# Side-chain swaps in a minibinder against a penicillin-binding C-terminal domain protein

The target is a penicillin-binding C-terminal domain-containing protein from a Candidatus Rokubacteria bacterium.

Target sequence: MGTVSPLDRDRARARLAPERQPRPSRLTVTIEQAETLIRLRVNGARTPTRLYLYVDGDLADMWVDVEASYDASNGRLAPGRHAVTARAVDALGRWAGASTIVER

Starting binder sequence: SNHRITIEFVPIPKGVIMTVLKIGDNEPIVAAPLSDKKLFRRKHVKLAKKNGGDPKDAAVLADNNFDIYKEMAQ

All structures and effects on binding described here are computed predictions, not measurements.

## 1. L61->A

Problem: The starting binder is the first template, meaning the best design so far, on which each swap is made. Is L61->A likely to hurt its interaction with the target?

Solution: Yes, it is predicted to hurt it badly. In the binder's second helix, L61 lies against target S99, T100 and I101. With alanine, the binder cannot be placed on the target with confidence, which suggests that leucine's larger nonpolar side chain anchors the helix.

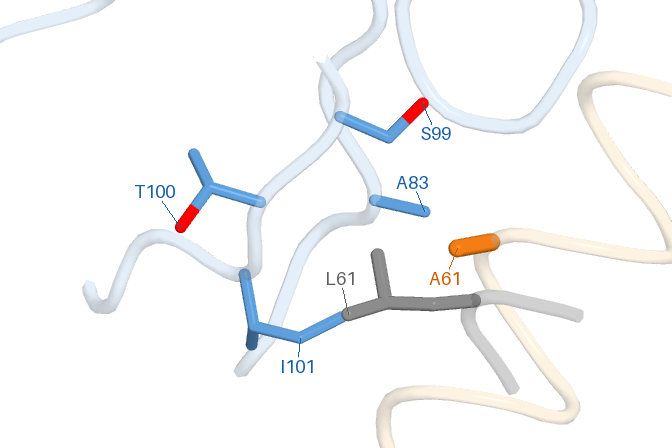
L61->A beside target A83, S99, T100 and I101, with the old side chain gray, the new one orange and target residues blue. These views use one predicted model apiece and draw its polar contacts as dashes; the text counts only contacts that most of the models share.

## 2. N65->A

Problem: Where does the N65->A variant stand relative to the template in binding the target?

Solution: Far ahead, by prediction. Binder N65, in the second helix, hydrogen-bonds to target T85 and S99, whereas alanine only grazes S99. The binder shifts, bringing its F9 against target T85 and its L61 against target A83, while some contacts go, including binder I17 with target W95. A small side chain may let the neighbors settle more favorably. This variant becomes the template.

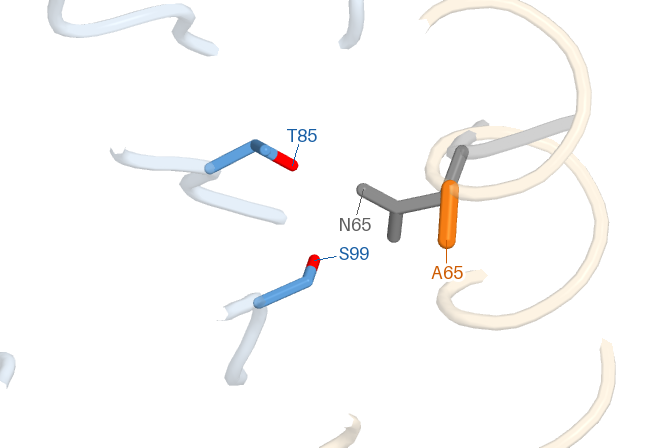
N65->A beside target T85 and S99.

## 3. P11->R

Problem: True or false: P11->R weakens binding to the target.

Solution: True, predicted binding is much weaker. P11, in the binder's first strand, rests on target W95, and so does arginine. Elsewhere, binder Y69 leaves W95 and binder N64 loses a hydrogen bond to the backbone of target G57. The long, charged side chain may disturb the surrounding fit.

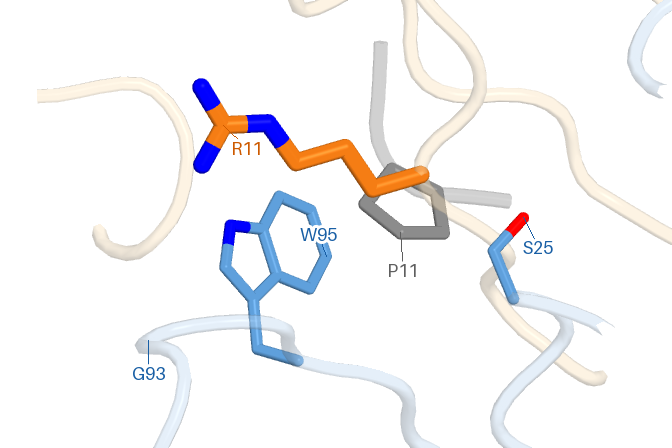
P11->R with target S25, G93 and W95.

## 4. D57->P

Problem: Is the binder worse than the template after D57->P?

Solution: Yes, it is expected to bind far worse. D57, in the binder's second helix, forms a salt bridge with target R81 and leans on target I101. Proline hardly reaches either, and the binder moves. Losing the charge pair is a likely cause, though proline may also strain the helix.

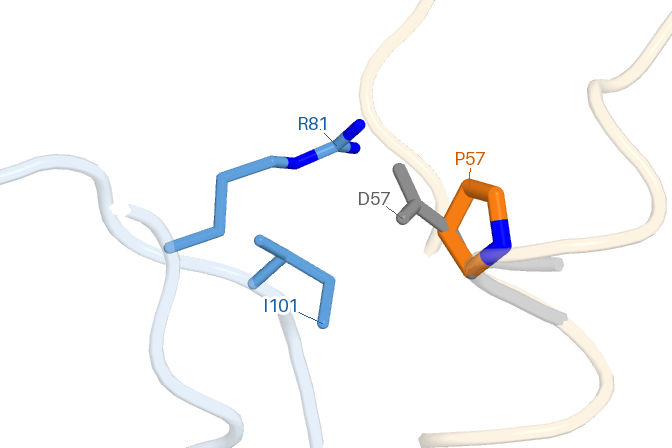
D57->P near target R81 and I101, with the old binder laid onto the new pose.

## 5. L61->A

Problem: With A65 now in the template, is L61->A likely to hurt the interaction?

Solution: Yes, the predicted harm is large. Binder L61 now spans target A83, S99, T100 and I101, but alanine keeps only I101. The binder repositions, and its V60 meets I101 while its N64 and Y69 reach target T85. These new contacts apparently cannot replace leucine's packing.

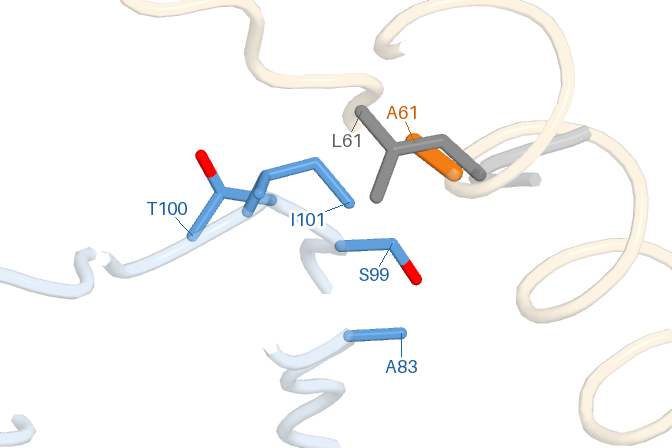
L61->A beside target A83, S99, T100 and I101.

## 6. L61->M

Problem: Where does the L61->M variant stand against the template?

Solution: Far behind in predicted binding. Methionine retains target T100 and I101 but gives up A83 and S99, and the bond from binder N64 to target G57 disappears. Being nonpolar seems insufficient here, as leucine's branched shape probably covers this patch better than a flexible, unbranched chain.

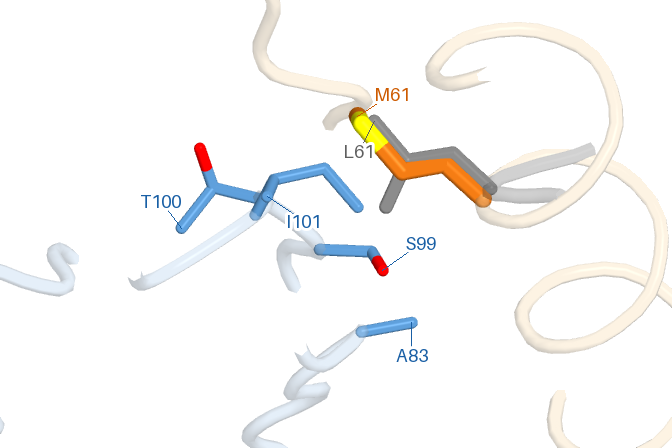
L61->M with target A83, S99, T100 and I101.

## 7. P11->V

Problem: True or false: P11->V makes a weaker binder.

Solution: True, it is modelled as much weaker. Valine keeps proline's contact with target W95 and adds a backbone hydrogen bond to it. Yet the binder shifts, parting its Y69 from W95 and its N64 from target G57. An extra hydrogen bond need not improve the interface as a whole.

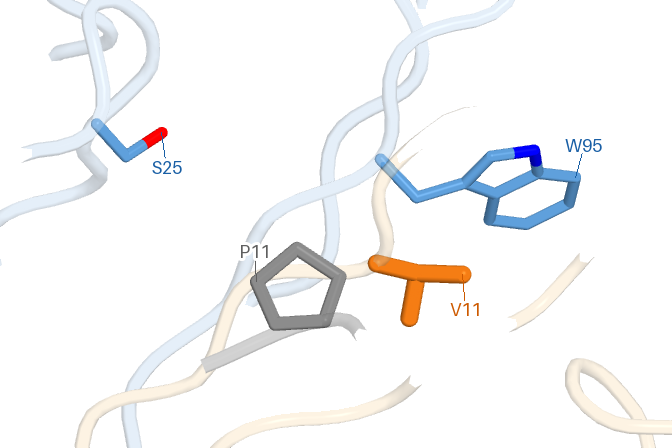
P11->V near target S25 and W95.

## 8. I68->L

Problem: Does the I68->L variant bind worse than the template?

Solution: Yes, far worse in the prediction. I68, in the binder's second helix, sits against target Y54 and T85, while leucine reaches only T85. The two side chains are the same size but branch at different carbons, so isoleucine's shape is probably what secures the contact with the tyrosine.

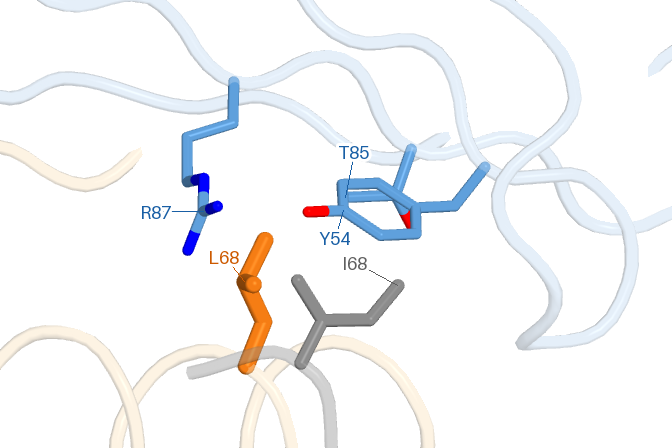
I68->L beside target Y54, T85 and R87.

## 9. L61->N

Problem: Is L61->N likely to harm the interaction with the target?

Solution: Yes, severe harm is predicted. No reliable binding arrangement emerges, so there are no new contacts to compare. Asparagine is close to leucine in size, but its polar amide is presumably a poor partner for nonpolar target A83 and I101.

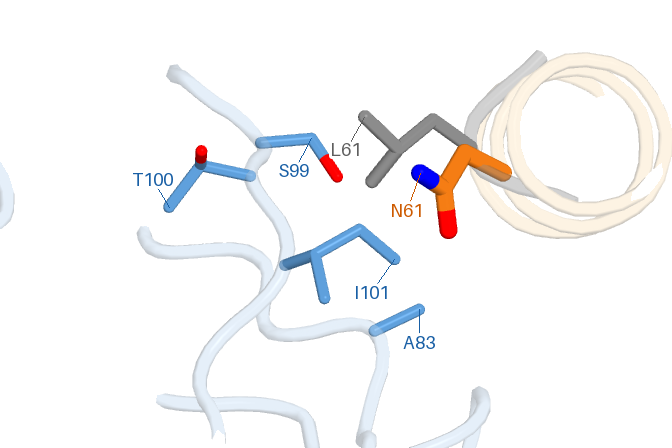
L61->N laid onto the earlier design's pose, beside target A83, S99, T100 and I101.

## 10. P11->D

Problem: Where does P11->D place the binder relative to the template?

Solution: Behind it in predicted binding. Proline's packing against target W95 gives way to glancing contacts with W95 and R26, with no salt bridge to the arginine. The binder shifts, and its Y69 gains target A86 and R87 while its F9 loses target T85. The acid seems to find no partner that repays the rearrangement.

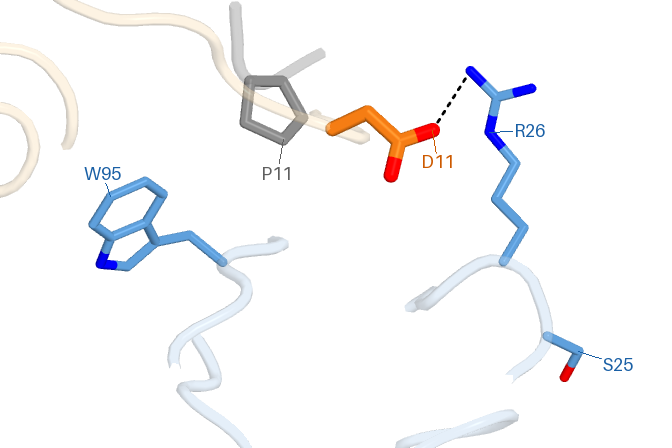
P11->D with target S25, R26 and W95.

## 11. L61->F

Problem: True or false: L61->F weakens the binder's hold on the target.

Solution: True, the computed hold is far weaker. Where leucine fits against target A83 and S99 through I101, phenylalanine leaves the binder's placement uncertain. Its ring may be too bulky. Since smaller, unbranched and polar replacements also fare badly, the site appears to select for both shape and nonpolar character.

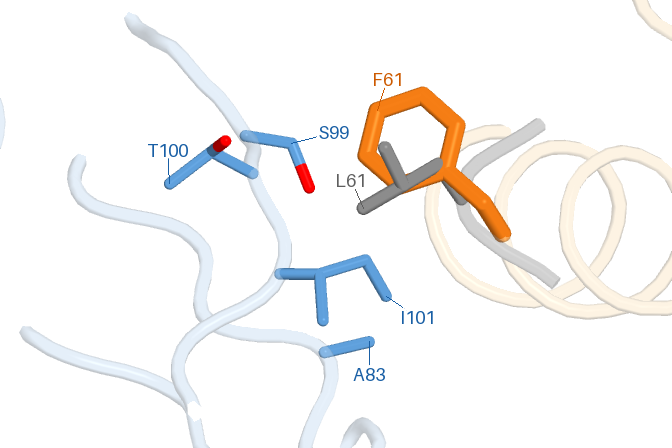
L61->F laid onto the earlier design's pose, beside target A83, S99, T100 and I101.

## 12. P28->F

Problem: Is the binder worse after P28->F than the template is?

Solution: No, it is predicted to bind better. Neither residue at this position in the binder's third strand makes lasting contact with the target. Binder F9 gains target A96, but the contacts do not clearly explain the improvement. The bond from binder N64 to target G57 is lost here too, so it appears dispensable. The template now carries N65->A/P28->F.

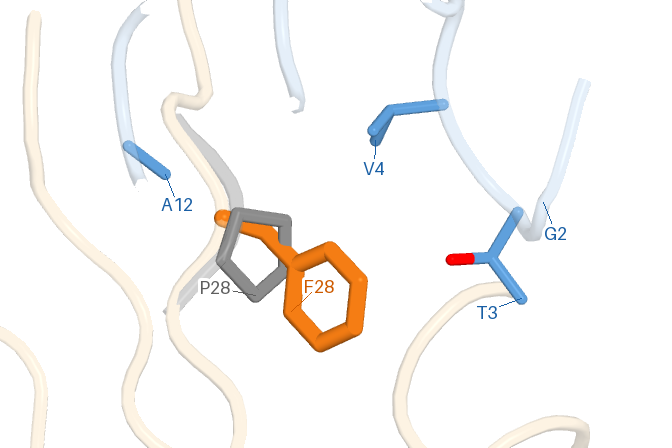
P28->F with target G2, T3, V4 and A12, the old binder laid onto the new pose.

## 13. P13->Q

Problem: Is P13->Q likely to hurt the interaction?

Solution: No, the predicted interaction stays about the same. P13 lies in a binder loop, and neither proline nor glutamine consistently touches the target, which may be why the swap is tolerated. It is not carried forward.

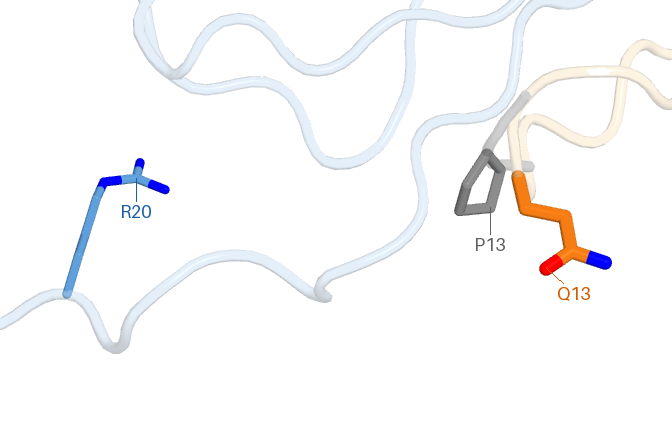
P13->Q with target R20.

## 14. Y69->V

Problem: Where does the Y69->V variant stand relative to the template?

Solution: Behind, according to the prediction. Y69, in the binder's second helix, rests against target W95. Valine keeps that contact, but binder F9 loses target A96. Valine offers less surface than an aromatic ring and is less suited to helices, and either could contribute.

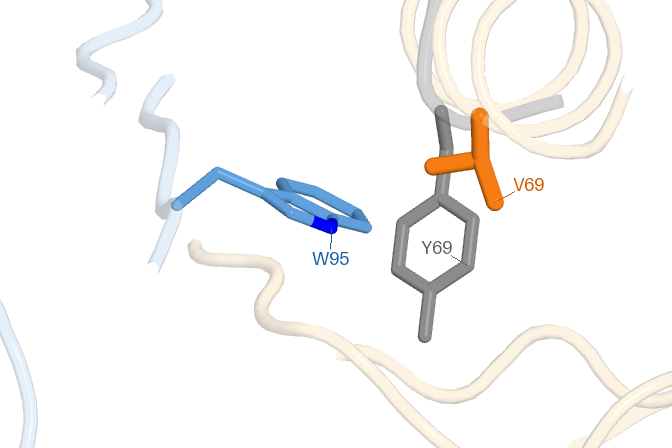
Y69->V beside target W95.

## 15. K46->Q

Problem: True or false: K46->Q makes the binder weaker.

Solution: False, its predicted binding barely shifts. In the binder's first helix, neither lysine nor glutamine engages the target steadily, so this charge seems unimportant. Binder F9 again loses target A96, this time without evident cost. The template is unchanged.

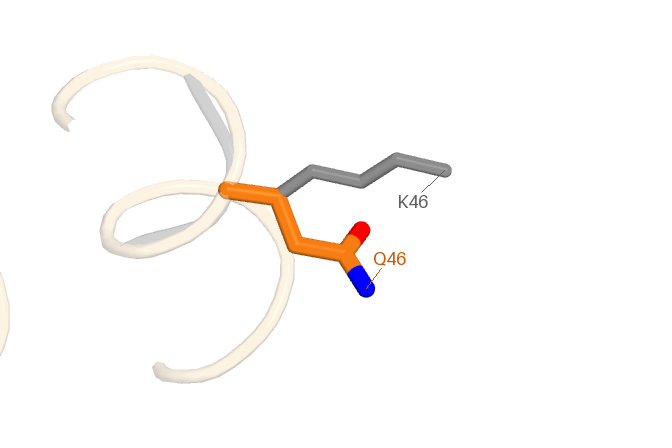
K46->Q, with no target residue close enough to be drawn.

## 16. L47->I

Problem: Does L47->I leave the binder worse than the template?

Solution: No, it is expected to bind about as well. This position in the binder's first helix has no persistent target contact before or after. Moving a branch point, so costly at binder position 68, seems harmless here. The template keeps L47.

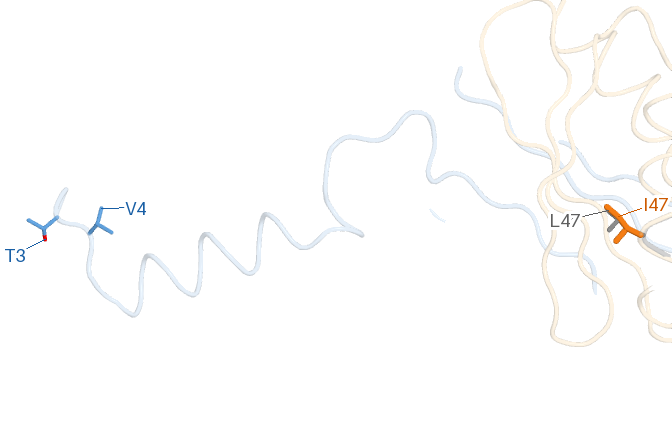
L47->I with target T3 and V4.

## 17. R4->N

Problem: Is R4->N likely to damage the interaction with the target?

Solution: No, it is predicted to stay much the same. In the template, loop residue R4 only brushes target T100 and I101. Asparagine hydrogen-bonds to T100, but such a bond may do little more than replace one to water. The swap is not kept.

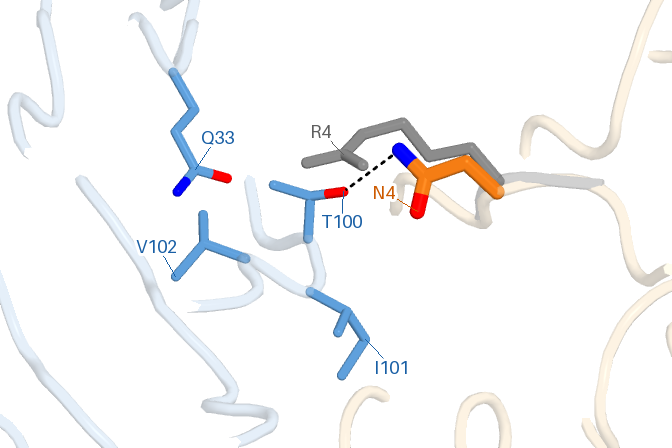
R4->N near target Q33, T100, I101 and V102.

## 18. P11->S

Problem: Where does the P11->S variant stand against the template in binding?

Solution: Ahead, by prediction. Serine gives up proline's contact with target W95 and finds no steady replacement. The binder shifts, its E8 meets target A98, and its Y69 leaves W95 to lie against target T85 and hydrogen-bond to the backbone of target G97. A small, uncharged polar residue may permit a fit that proline, arginine, valine and aspartate do not. This variant becomes the template.

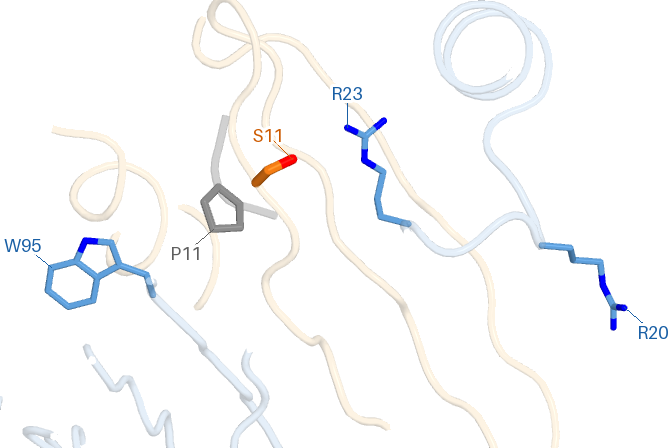
P11->S with target R20, R23 and W95.

## 19. I7->F

Problem: True or false: I7->F weakens binding.

Solution: True, predicted binding falls sharply. I7, in the binder's first strand, shares a backbone hydrogen bond with target S99, which phenylalanine preserves. However, the binder moves, its E8 loses target A98, and its Y69 loses the bond to target G97. The larger ring may push the binder out of its favorable position. The template keeps I7.

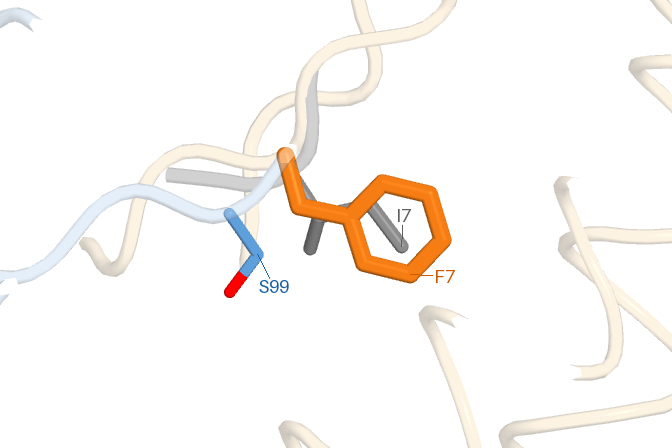
I7->F beside target S99.

## What this target wants from a binder

The best design overall carries N65->A/P28->F/P11->S. It is predicted to bind far better than the starting binder, and its interface is modelled with confidence.

Final binder sequence: SNHRITIEFVSIPKGVIMTVLKIGDNEFIVAAPLSDKKLFRRKHVKLAKKNGGDPKDAAVLADNAFDIYKEMAQ

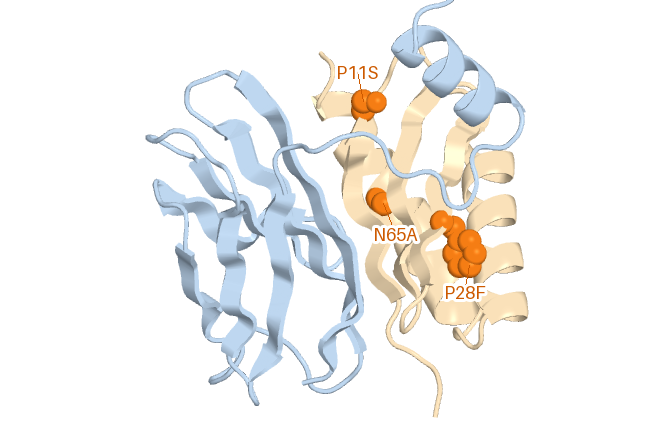
The whole final complex, with the target pale blue, the binder pale orange and the side chains that differ from the start as orange spheres.

The predictions favor a binder that pairs one strand with the target's strand and lays a helix alongside. Binder I5, I7 and F9 use their backbones to hydrogen-bond to target T100, S99 and G97. Acidic binder E8 and D57 form salt bridges with target R26 and R81.

Along the binder's helix, they favor leucine at 61 against target A83 and S99 through I101, a small alanine at 65, and isoleucine at 68 against target Y54 and T85. Tyrosine at 69 supplies both packing and hydrogen bonds along target G97 through S99, while binder M72, never swapped, covers target R87, W95 and A96. Serine at binder position 11 and phenylalanine at 28 appear to help indirectly, and positions 4, 13, 46 and 47 each tolerate the one swap tried.

In the binder, the predictions argue against replacing L61, even with methionine, and against proline at 57, asparagine at 65, leucine at 68, valine at 69, phenylalanine at 7, and arginine, valine or aspartate at 11.